How can a small helical protein cover a patch of oily side chains while also satisfying the charges and exposed backbone around it? That is the problem at this site on an antitoxin from Alteromonas, where aromatic and aliphatic residues lie beside a lysine-bearing loop, an arginine and several glutamates.

Target sequence: MTRYNLNEKSNNALLDELGLPGGDLALHAVITSGISYAAFIRLAKLLCIDVTKLATCLSITPVVFENRKEVGRFTAEESDNIYRVVCVFSAAIVFFEGDHKKAAIWFQSKVKGLGGNKPIDILSTSAGGNAVIEIIQRLEHGVFV

Starting minibinder, 69 residues: QRRFERNRFLIRFLFDRFDDSDLSAIIDFFLYLLDNLSEEEIDDLSKEEVIRRFEEFREEYEADDEYLQ

The predicted pose of the binder on its target:
């Protein structure tokens, strides 16, 4: 099985908080149409991070961000990156047993296992997202063979 | 079945024992343990020994951090 379902229960709770559907096909449709500006604002609140800082972490420039605020939603490509943050943050919340604040604090903390990067600062790429997930999986499951 | 329950128990024990400012150090400490000890060796660590090893690890881990995050 190649699909990651990092935490069905906590992932569903986070998706509900953001107003996002729980099924993969429905998620694909929403991402393709564009995640709403309102969902992005709520995500930034849950991450305890300034909304413009979160946009910068995802390579969304201030000019582009202002346009998305006016239009009310992001592009499909931007939304796929936003969803990556959602997935990785959901995995962190599961690891911290539902403690969103601990997960948010950790996301903004430098981690030697990530070469001194903060989790939130490397989520603009799939490789960065995989690095954070790998740390969480190692801690939850020990050594993977 | 794997013995990963002990690892999760010890990590959570440290999360409850120490401040949230130590989260990154605790995580890096357990990554260090996973790199340097076998699963059996980790299973044999008492709570007291885990605290002692973490406190030693933390002394080296803590960088001079002159700002609030």

Every structure and outcome here is computed, from an assessment of the predicted interface, and none is measured.

At the start, the binder's first helix presents Ile11, Arg12 and Phe15 to the target, while its second helix makes contact from Asp20 through Asp35. Each candidate is made from, and compared with, the best design so far, called the parent.

Does F15P compromise recognition of the target?

Prediction: Yes, recognition is severely compromised. Binder Phe15 rests against target Phe95 and Phe96, whereas proline only grazes target Lys102. Binder Ile11 also loses target Leu139. Proline cannot donate a backbone hydrogen bond, so distortion of the first helix may matter more than the missing ring. The parent is kept.

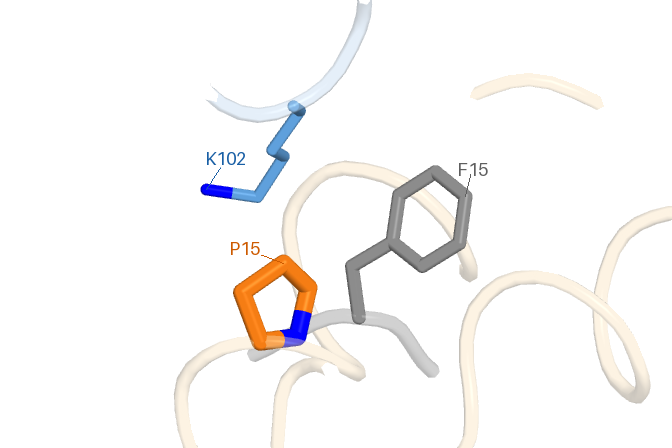
F15P near target Lys102, with the old binder laid onto the new pose, the old side chain in gray, the new one in orange and the target residue in blue. Each close-up shows one of several predicted models, with close polar atoms joined by dashes; the description keeps to bonds found in a majority of the models.

How would you characterise the binding outcome of E60R?

Prediction: Essentially unchanged binding. Glu60, in the binder's fourth helix, only brushes target Lys112, and arginine finds no lasting contact. This position seems too peripheral for a charge reversal to matter, and the mutation is not kept.

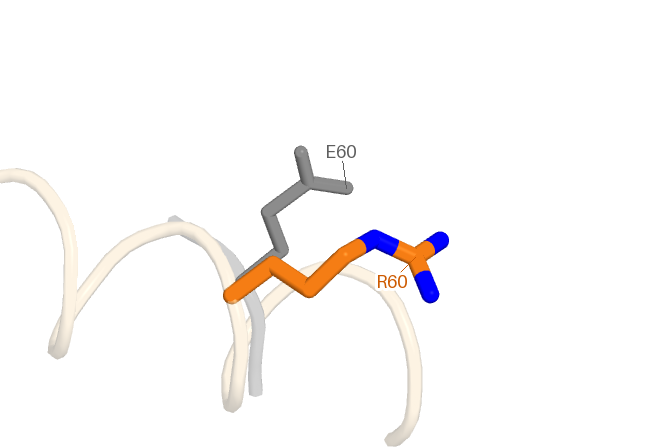
E60R, with no target residue close enough to be drawn.

Does L23A impair binding of this binder to the target?

Prediction: Yes, binding is impaired. Leu23, on the binder's second helix, lies against target Lys102 and Ile105, while alanine scarcely reaches target Ile105 and Ser109. Among other shifts, the salt bridge from binder Asp20 to target Lys102 disappears. A methyl group probably leaves this space underfilled, and leucine stays.

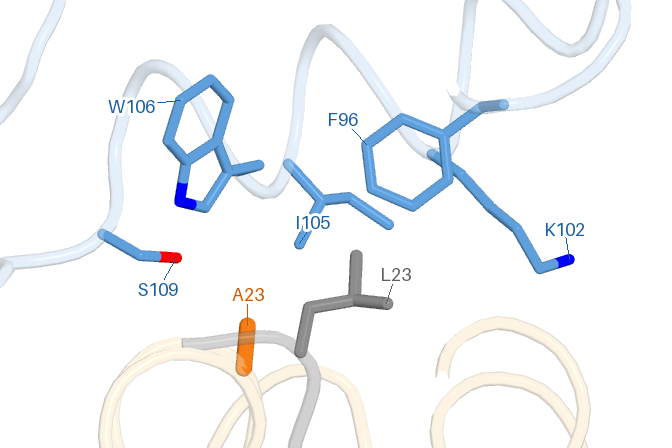
L23A among target Phe96, Lys102, Ile105, Trp106 and Ser109.

What is the binding consequence of R12K+L31E?

Prediction: Binding is about unaltered. Lysine at binder position 12 preserves the salt bridge to target Glu97. At binder position 31, glutamate still touches target Ile135 but exchanges packing against target Arg138 and Leu139 for a salt bridge to that arginine. The new charge pair may offset the lost packing. Neither mutation is carried forward.

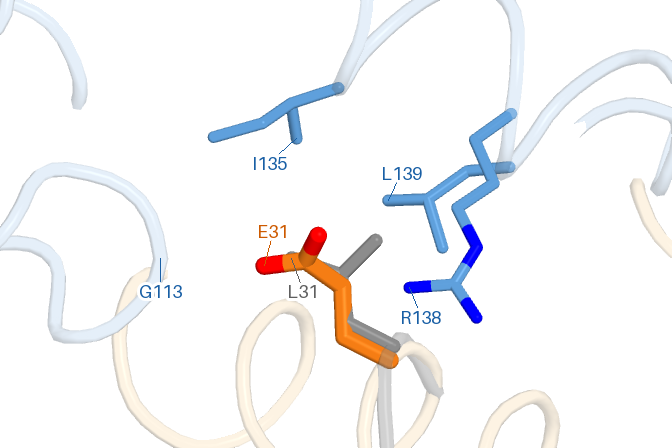
L31E beside target Gly113, Ile135, Arg138 and Leu139.

Does R2S+L31Q bring about stronger binding than that of the parent?

Prediction: No; binding roughly matches the parent's. Binder position 2, in the opening loop, has no stable target contact with either side chain. Binder Gln31 keeps target Ile135 and lets go of Arg138 and Leu139. With no replacement salt bridge this time, it appears that leucine's broader packing is dispensable. The parent stands.

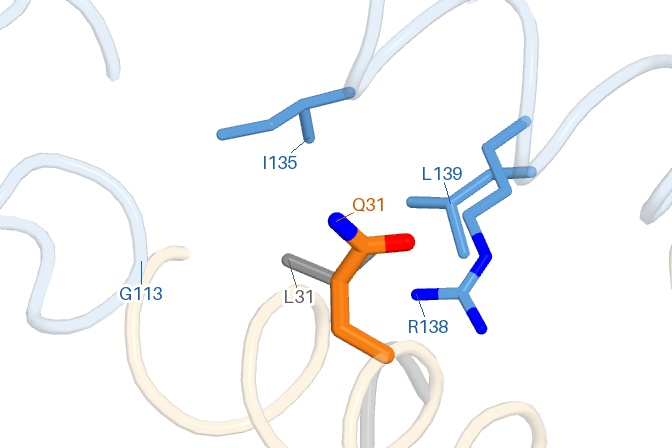
L31Q beside target Gly113, Ile135, Arg138 and Leu139.

Does R12T+L34D compromise recognition of the target?

Prediction: Yes, recognition is compromised. Threonine at binder position 12 gives up the salt bridge to target Glu97. Binder Leu34 leans on target Arg138 and Gly142; aspartate instead pairs with that arginine and touches target Val143. New polar contacts from binder Arg8 apparently do not compensate. Either mutation could be responsible, and both are dropped.

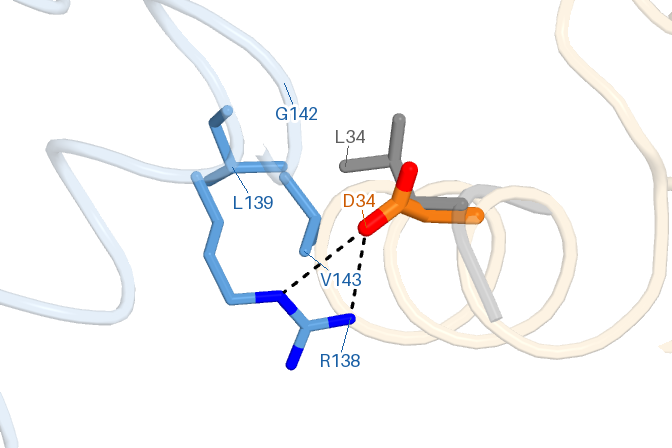
L34D with target Arg138, Leu139, Gly142 and Val143.

How would you characterise the binding outcome of L23Y?

Prediction: Greatly impaired binding. Tyrosine meets target Lys102 and Ile105 as leucine does, but binder Asp20 loses its salt bridge to that lysine. The contacts alone hardly explain so large an effect; the bulky, polar-tipped ring may fit poorly. Together with alanine, this suggests a space suited to a medium-sized side chain. Leucine stays.

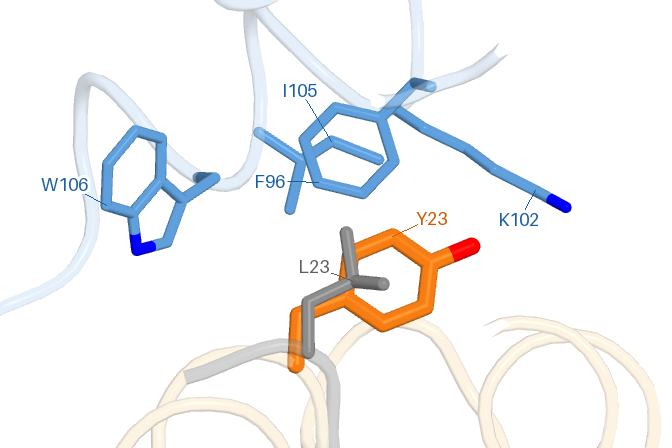
L23Y among target Phe96, Lys102, Ile105 and Trp106.

Does D28N impair binding to the target?

Prediction: No, it improves binding. Asp28, in the binder's second helix, hydrogen-bonds to the backbone of target Lys112 and Gly113. Asparagine bonds to the backbone of target Lys110 and Lys112, and keeps the packing against Val111 and Lys112. An amide can donate as well as accept hydrogen bonds, which plausibly suits a loop offering both carbonyl and NH groups.

Contacts shift elsewhere too: binder Leu23 gains target Trp106 and binder Ile27 gains target Phe96, while the first helix sheds some packing. This candidate becomes the parent.

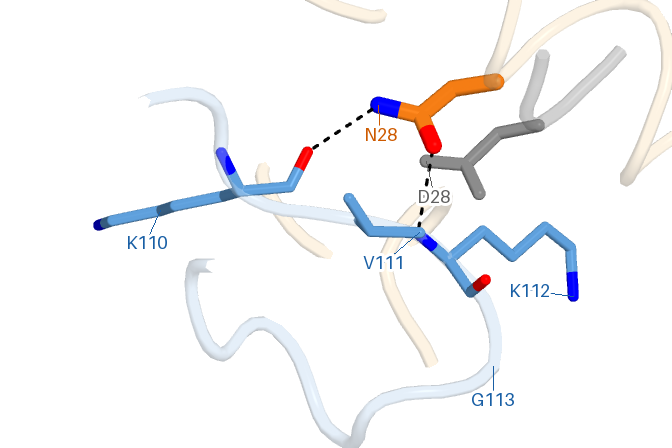
D28N against target Lys110, Val111, Lys112 and Gly113.

What is the binding consequence of F15S+Y32F?

Prediction: Binding is largely unaltered. Serine gives up binder Phe15's packing against target Phe96 and Lys102, retaining only a faint touch on the lysine. Either ring at binder position 32 lies against target Lys112. Tolerance of serine in this pair supports the idea that proline's earlier cost comes from the backbone. The parent is retained.

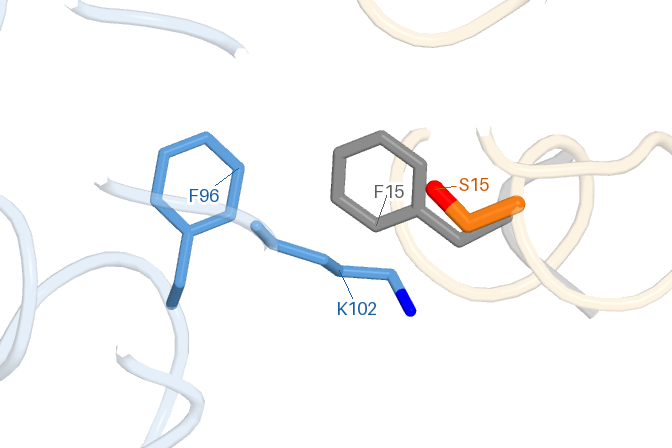
F15S near target Phe96 and Lys102.

Does N7L+L23I bring about stronger binding than that of the parent?

Prediction: Yes, stronger binding is expected. In the binder's first helix, Asn7 skims target Gly142, and leucine instead skims target Arg138 and Leu139. Binder Ile23 touches the same target residues as leucine: Phe96, Lys102, Ile105 and Trp106. Binder Phe4 gains target Gly142. A snugger shape at 23 or more nonpolar surface at 7 could help, but the two cannot be separated. Both enter the new parent.

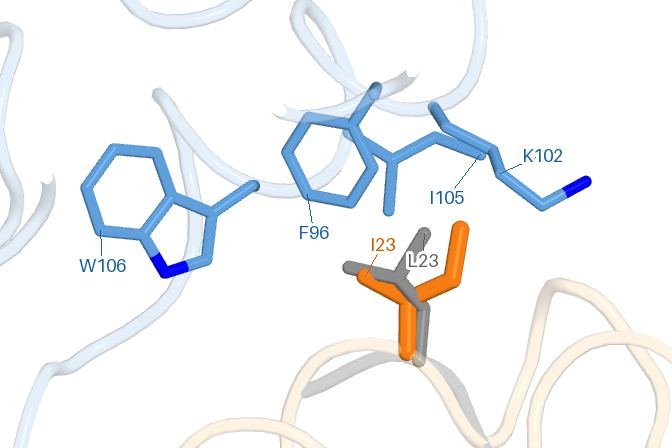
L23I among target Phe96, Lys102, Ile105 and Trp106.

Does F4P+Y67D compromise recognition of the target?

Prediction: Yes, recognition suffers. In the binder's opening loop, proline keeps Phe4's contact with target His141 but loses Gly142. In the binder's tail, position 67 trades a glancing contact with target Lys112 for one with Lys110. The hydrogen bond to the target Lys110 backbone also passes from binder Asn28 to Ser24. This pair alone cannot show which mutation is costly, and neither is kept.

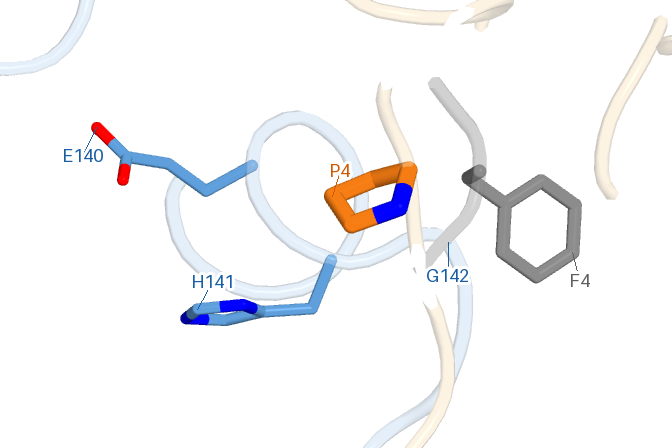
F4P beside target Glu140, His141 and Gly142.

How would you characterise the binding outcome of D35E+Y67Q?

Prediction: Impaired binding. Binder Asp35 forms salt bridges with target Lys112 and Arg138, but the longer glutamate holds only the arginine. Binder Gln67 makes no persistent contact, and neighbouring Leu68 comes off target Lys110. Poorer charge placement, a loosened tail or both may be the cause. The parent stays.

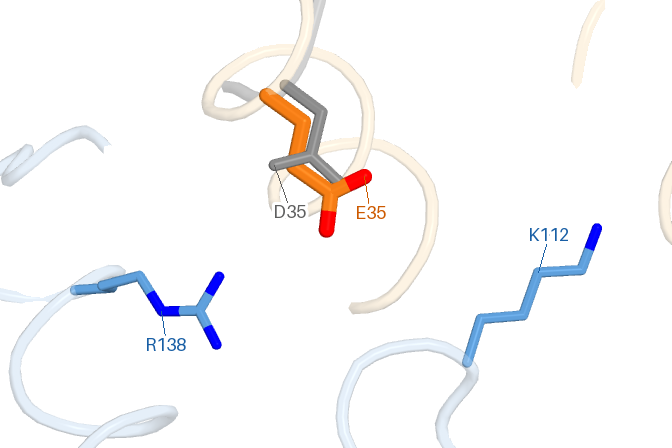
D35E with target Lys112 and Arg138.

Does I27T impair binding to the target?

Prediction: No; binding is left about intact. Ile27, on the binder's second helix, nestles among target Phe95, Phe96, Trp106 and Leu139. Threonine loses the phenylalanines, keeps the others and adds a hydrogen bond to the tryptophan. That bond may pay for placing a hydroxyl in oily surroundings. Isoleucine is retained.

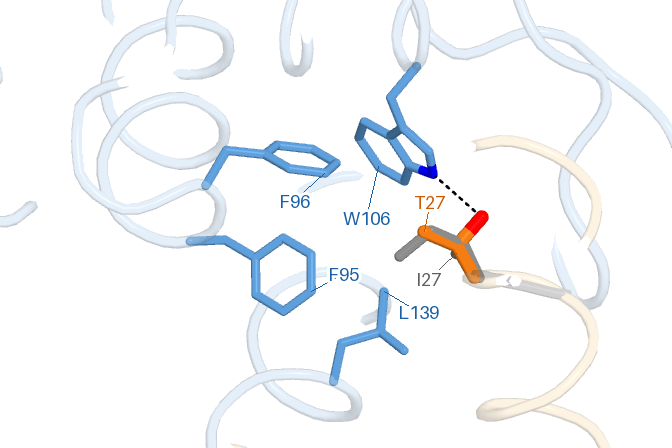
I27T among target Phe95, Phe96, Trp106 and Leu139.

What is the binding consequence of I23V+Q69F?

Prediction: Practically unaltered binding. Valine preserves all of binder Ile23's target partners. At the binder's end, Gln69 only brushes target Lys112 and Gly113, whereas phenylalanine spreads over target Lys110, Val111, Lys112 and Gly116 as binder Leu68 loses its contact. Added contacts need not yield a net gain, and neither mutation is adopted.

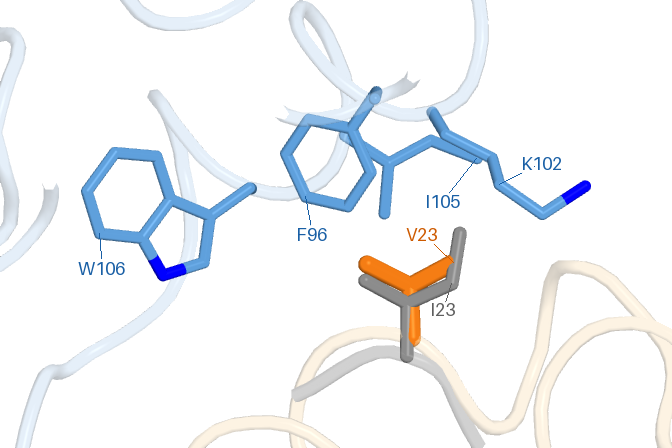
I23V among target Phe96, Lys102, Ile105 and Trp106.

Does S24D bring about stronger binding than that of the parent?

Prediction: No, binding weakens sharply. Ser24, in the binder's second helix, lightly touches target Ser109 and Lys110, and aspartate presses against that serine. The contacts offer no clear explanation. One possibility is that the short side chain holds its charge where it loses water without finding a partner. Serine stays.

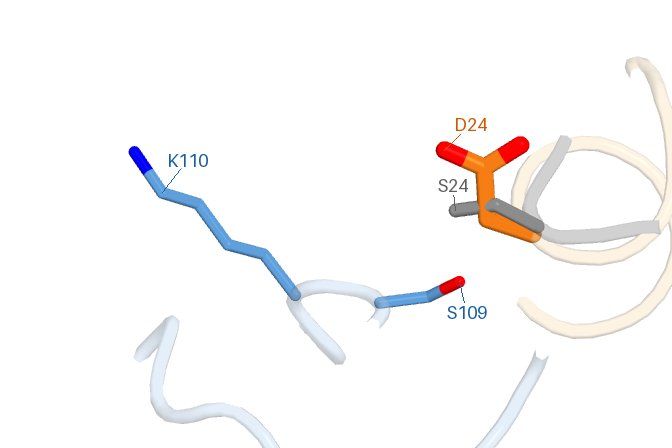
S24D beside target Ser109 and Lys110.

Does S24E compromise recognition of the target?

Prediction: No, recognition is essentially unaffected. Glutamate lies along both target Ser109 and Lys110, which binder Ser24 only grazes. Negative charge alone therefore seems not to explain aspartate's result; an extra methylene may let the carboxylate reach solvent. The parent is unchanged.

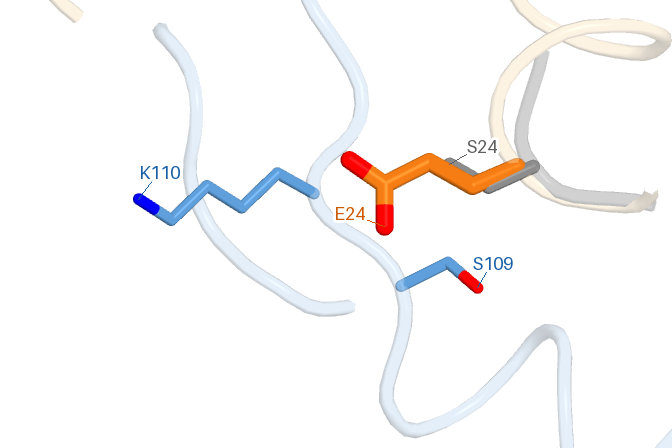
S24E beside target Ser109 and Lys110.

How would you characterise the binding outcome of F4P alone?

Prediction: Binding is about unchanged. Binder Phe4's packing against target His141 and Gly142 dwindles to light contact with Glu140 and His141, at no evident cost. The earlier loss with F4P+Y67D thus points to Y67D, alone or in combination with the proline. Phenylalanine remains in the parent.

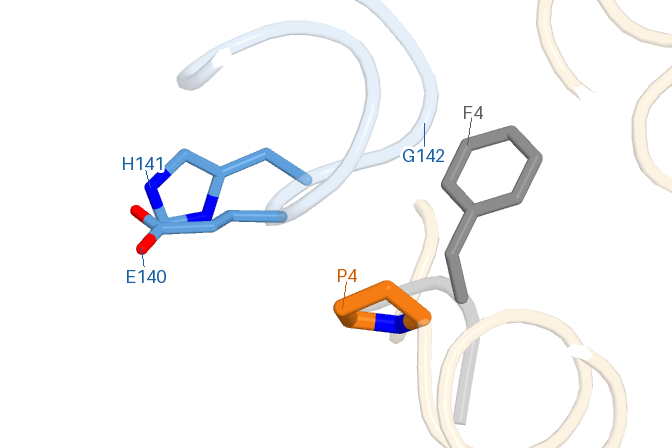
F4P near target Glu140, His141 and Gly142.

Does R12Q+N28R impair binding to the target?

Prediction: Yes, binding is heavily impaired. Binder Gln12 touches target Glu97 and bonds to the backbone of target Phe95, but arginine's salt bridge is gone. Binder Arg28 forfeits asparagine's hydrogen bonds and packing, and puts positive charge close to target Lys112. Binder Leu68 also leaves target Lys110. Repulsion and lost polar pairing probably contribute, in unknown shares. Both mutations are discarded.

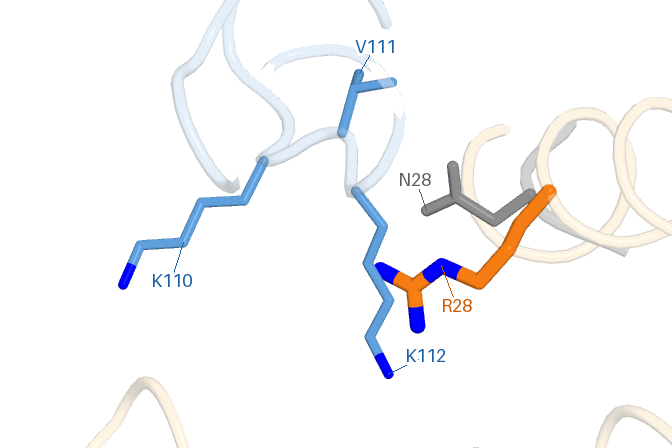
N28R beside target Lys110, Val111 and Lys112.

What is the binding consequence of N28A+L68H?

Prediction: Reduced binding. Alanine's side chain cannot make binder Asn28's hydrogen bonds to the target loop, and histidine loses binder Leu68's contact with target Lys110. Neither new residue engages the target consistently, so either loss could explain the result. The parent is kept.

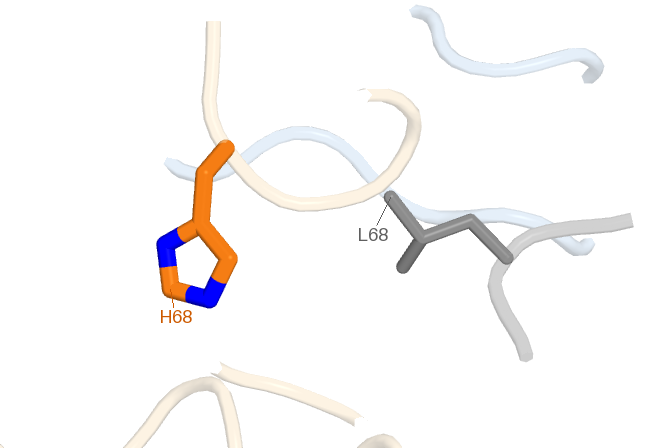
L68H, with the old binder laid onto the new pose and no target residue close enough to be drawn.

The best design overall is N7L+L23I+D28N. It is predicted to bind far better than the start, and its interface is modelled with confidence.

Final sequence: QRRFERLRFLIRFLFDRFDDSDISAIINFFLYLLDNLSEEEIDDLSKEEVIRRFEEFREEYEADDEYLQ

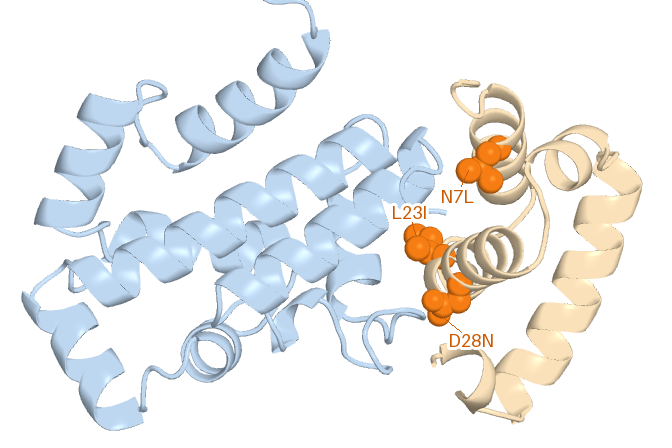
The whole final complex, with the target in pale blue, the binder in pale orange and the side chains of N7L, L23I and D28N as orange spheres.

What, then, does this target want from a binder? The predictions favor an interface carried mainly by the binder's second helix. At binder position 28 they favor asparagine, whose neutral amide bonds to the backbone of target Lys110 and Lys112; this is the only gain traced to a single mutation. At binder position 23 they favor a medium aliphatic side chain against target Phe96, Lys102, Ile105 and Trp106. Binder position 27 sits in the adjoining nonpolar patch and accepts isoleucine or a hydrogen-bonding threonine.

Around that centre, the favored design keeps salt bridges from binder Arg12 to target Glu97, from binder Asp20 to target Lys102, and from binder Asp35 to target Lys112 and Arg138. It also keeps binder Leu34 and the tail's Tyr67 and Leu68, although none of these supporting residues is tested alone. Lysine appears able to serve at binder position 12, and positions 2, 4, 31 and 60 tolerate the replacements tried.

The predictions argue against proline at binder position 15, alanine or tyrosine at 23, and aspartate at 24. Less certainly, because the evidence comes from paired mutations, they also argue against arginine or alanine at 28, removing the positive charge at 12, and replacing the tyrosine at 67.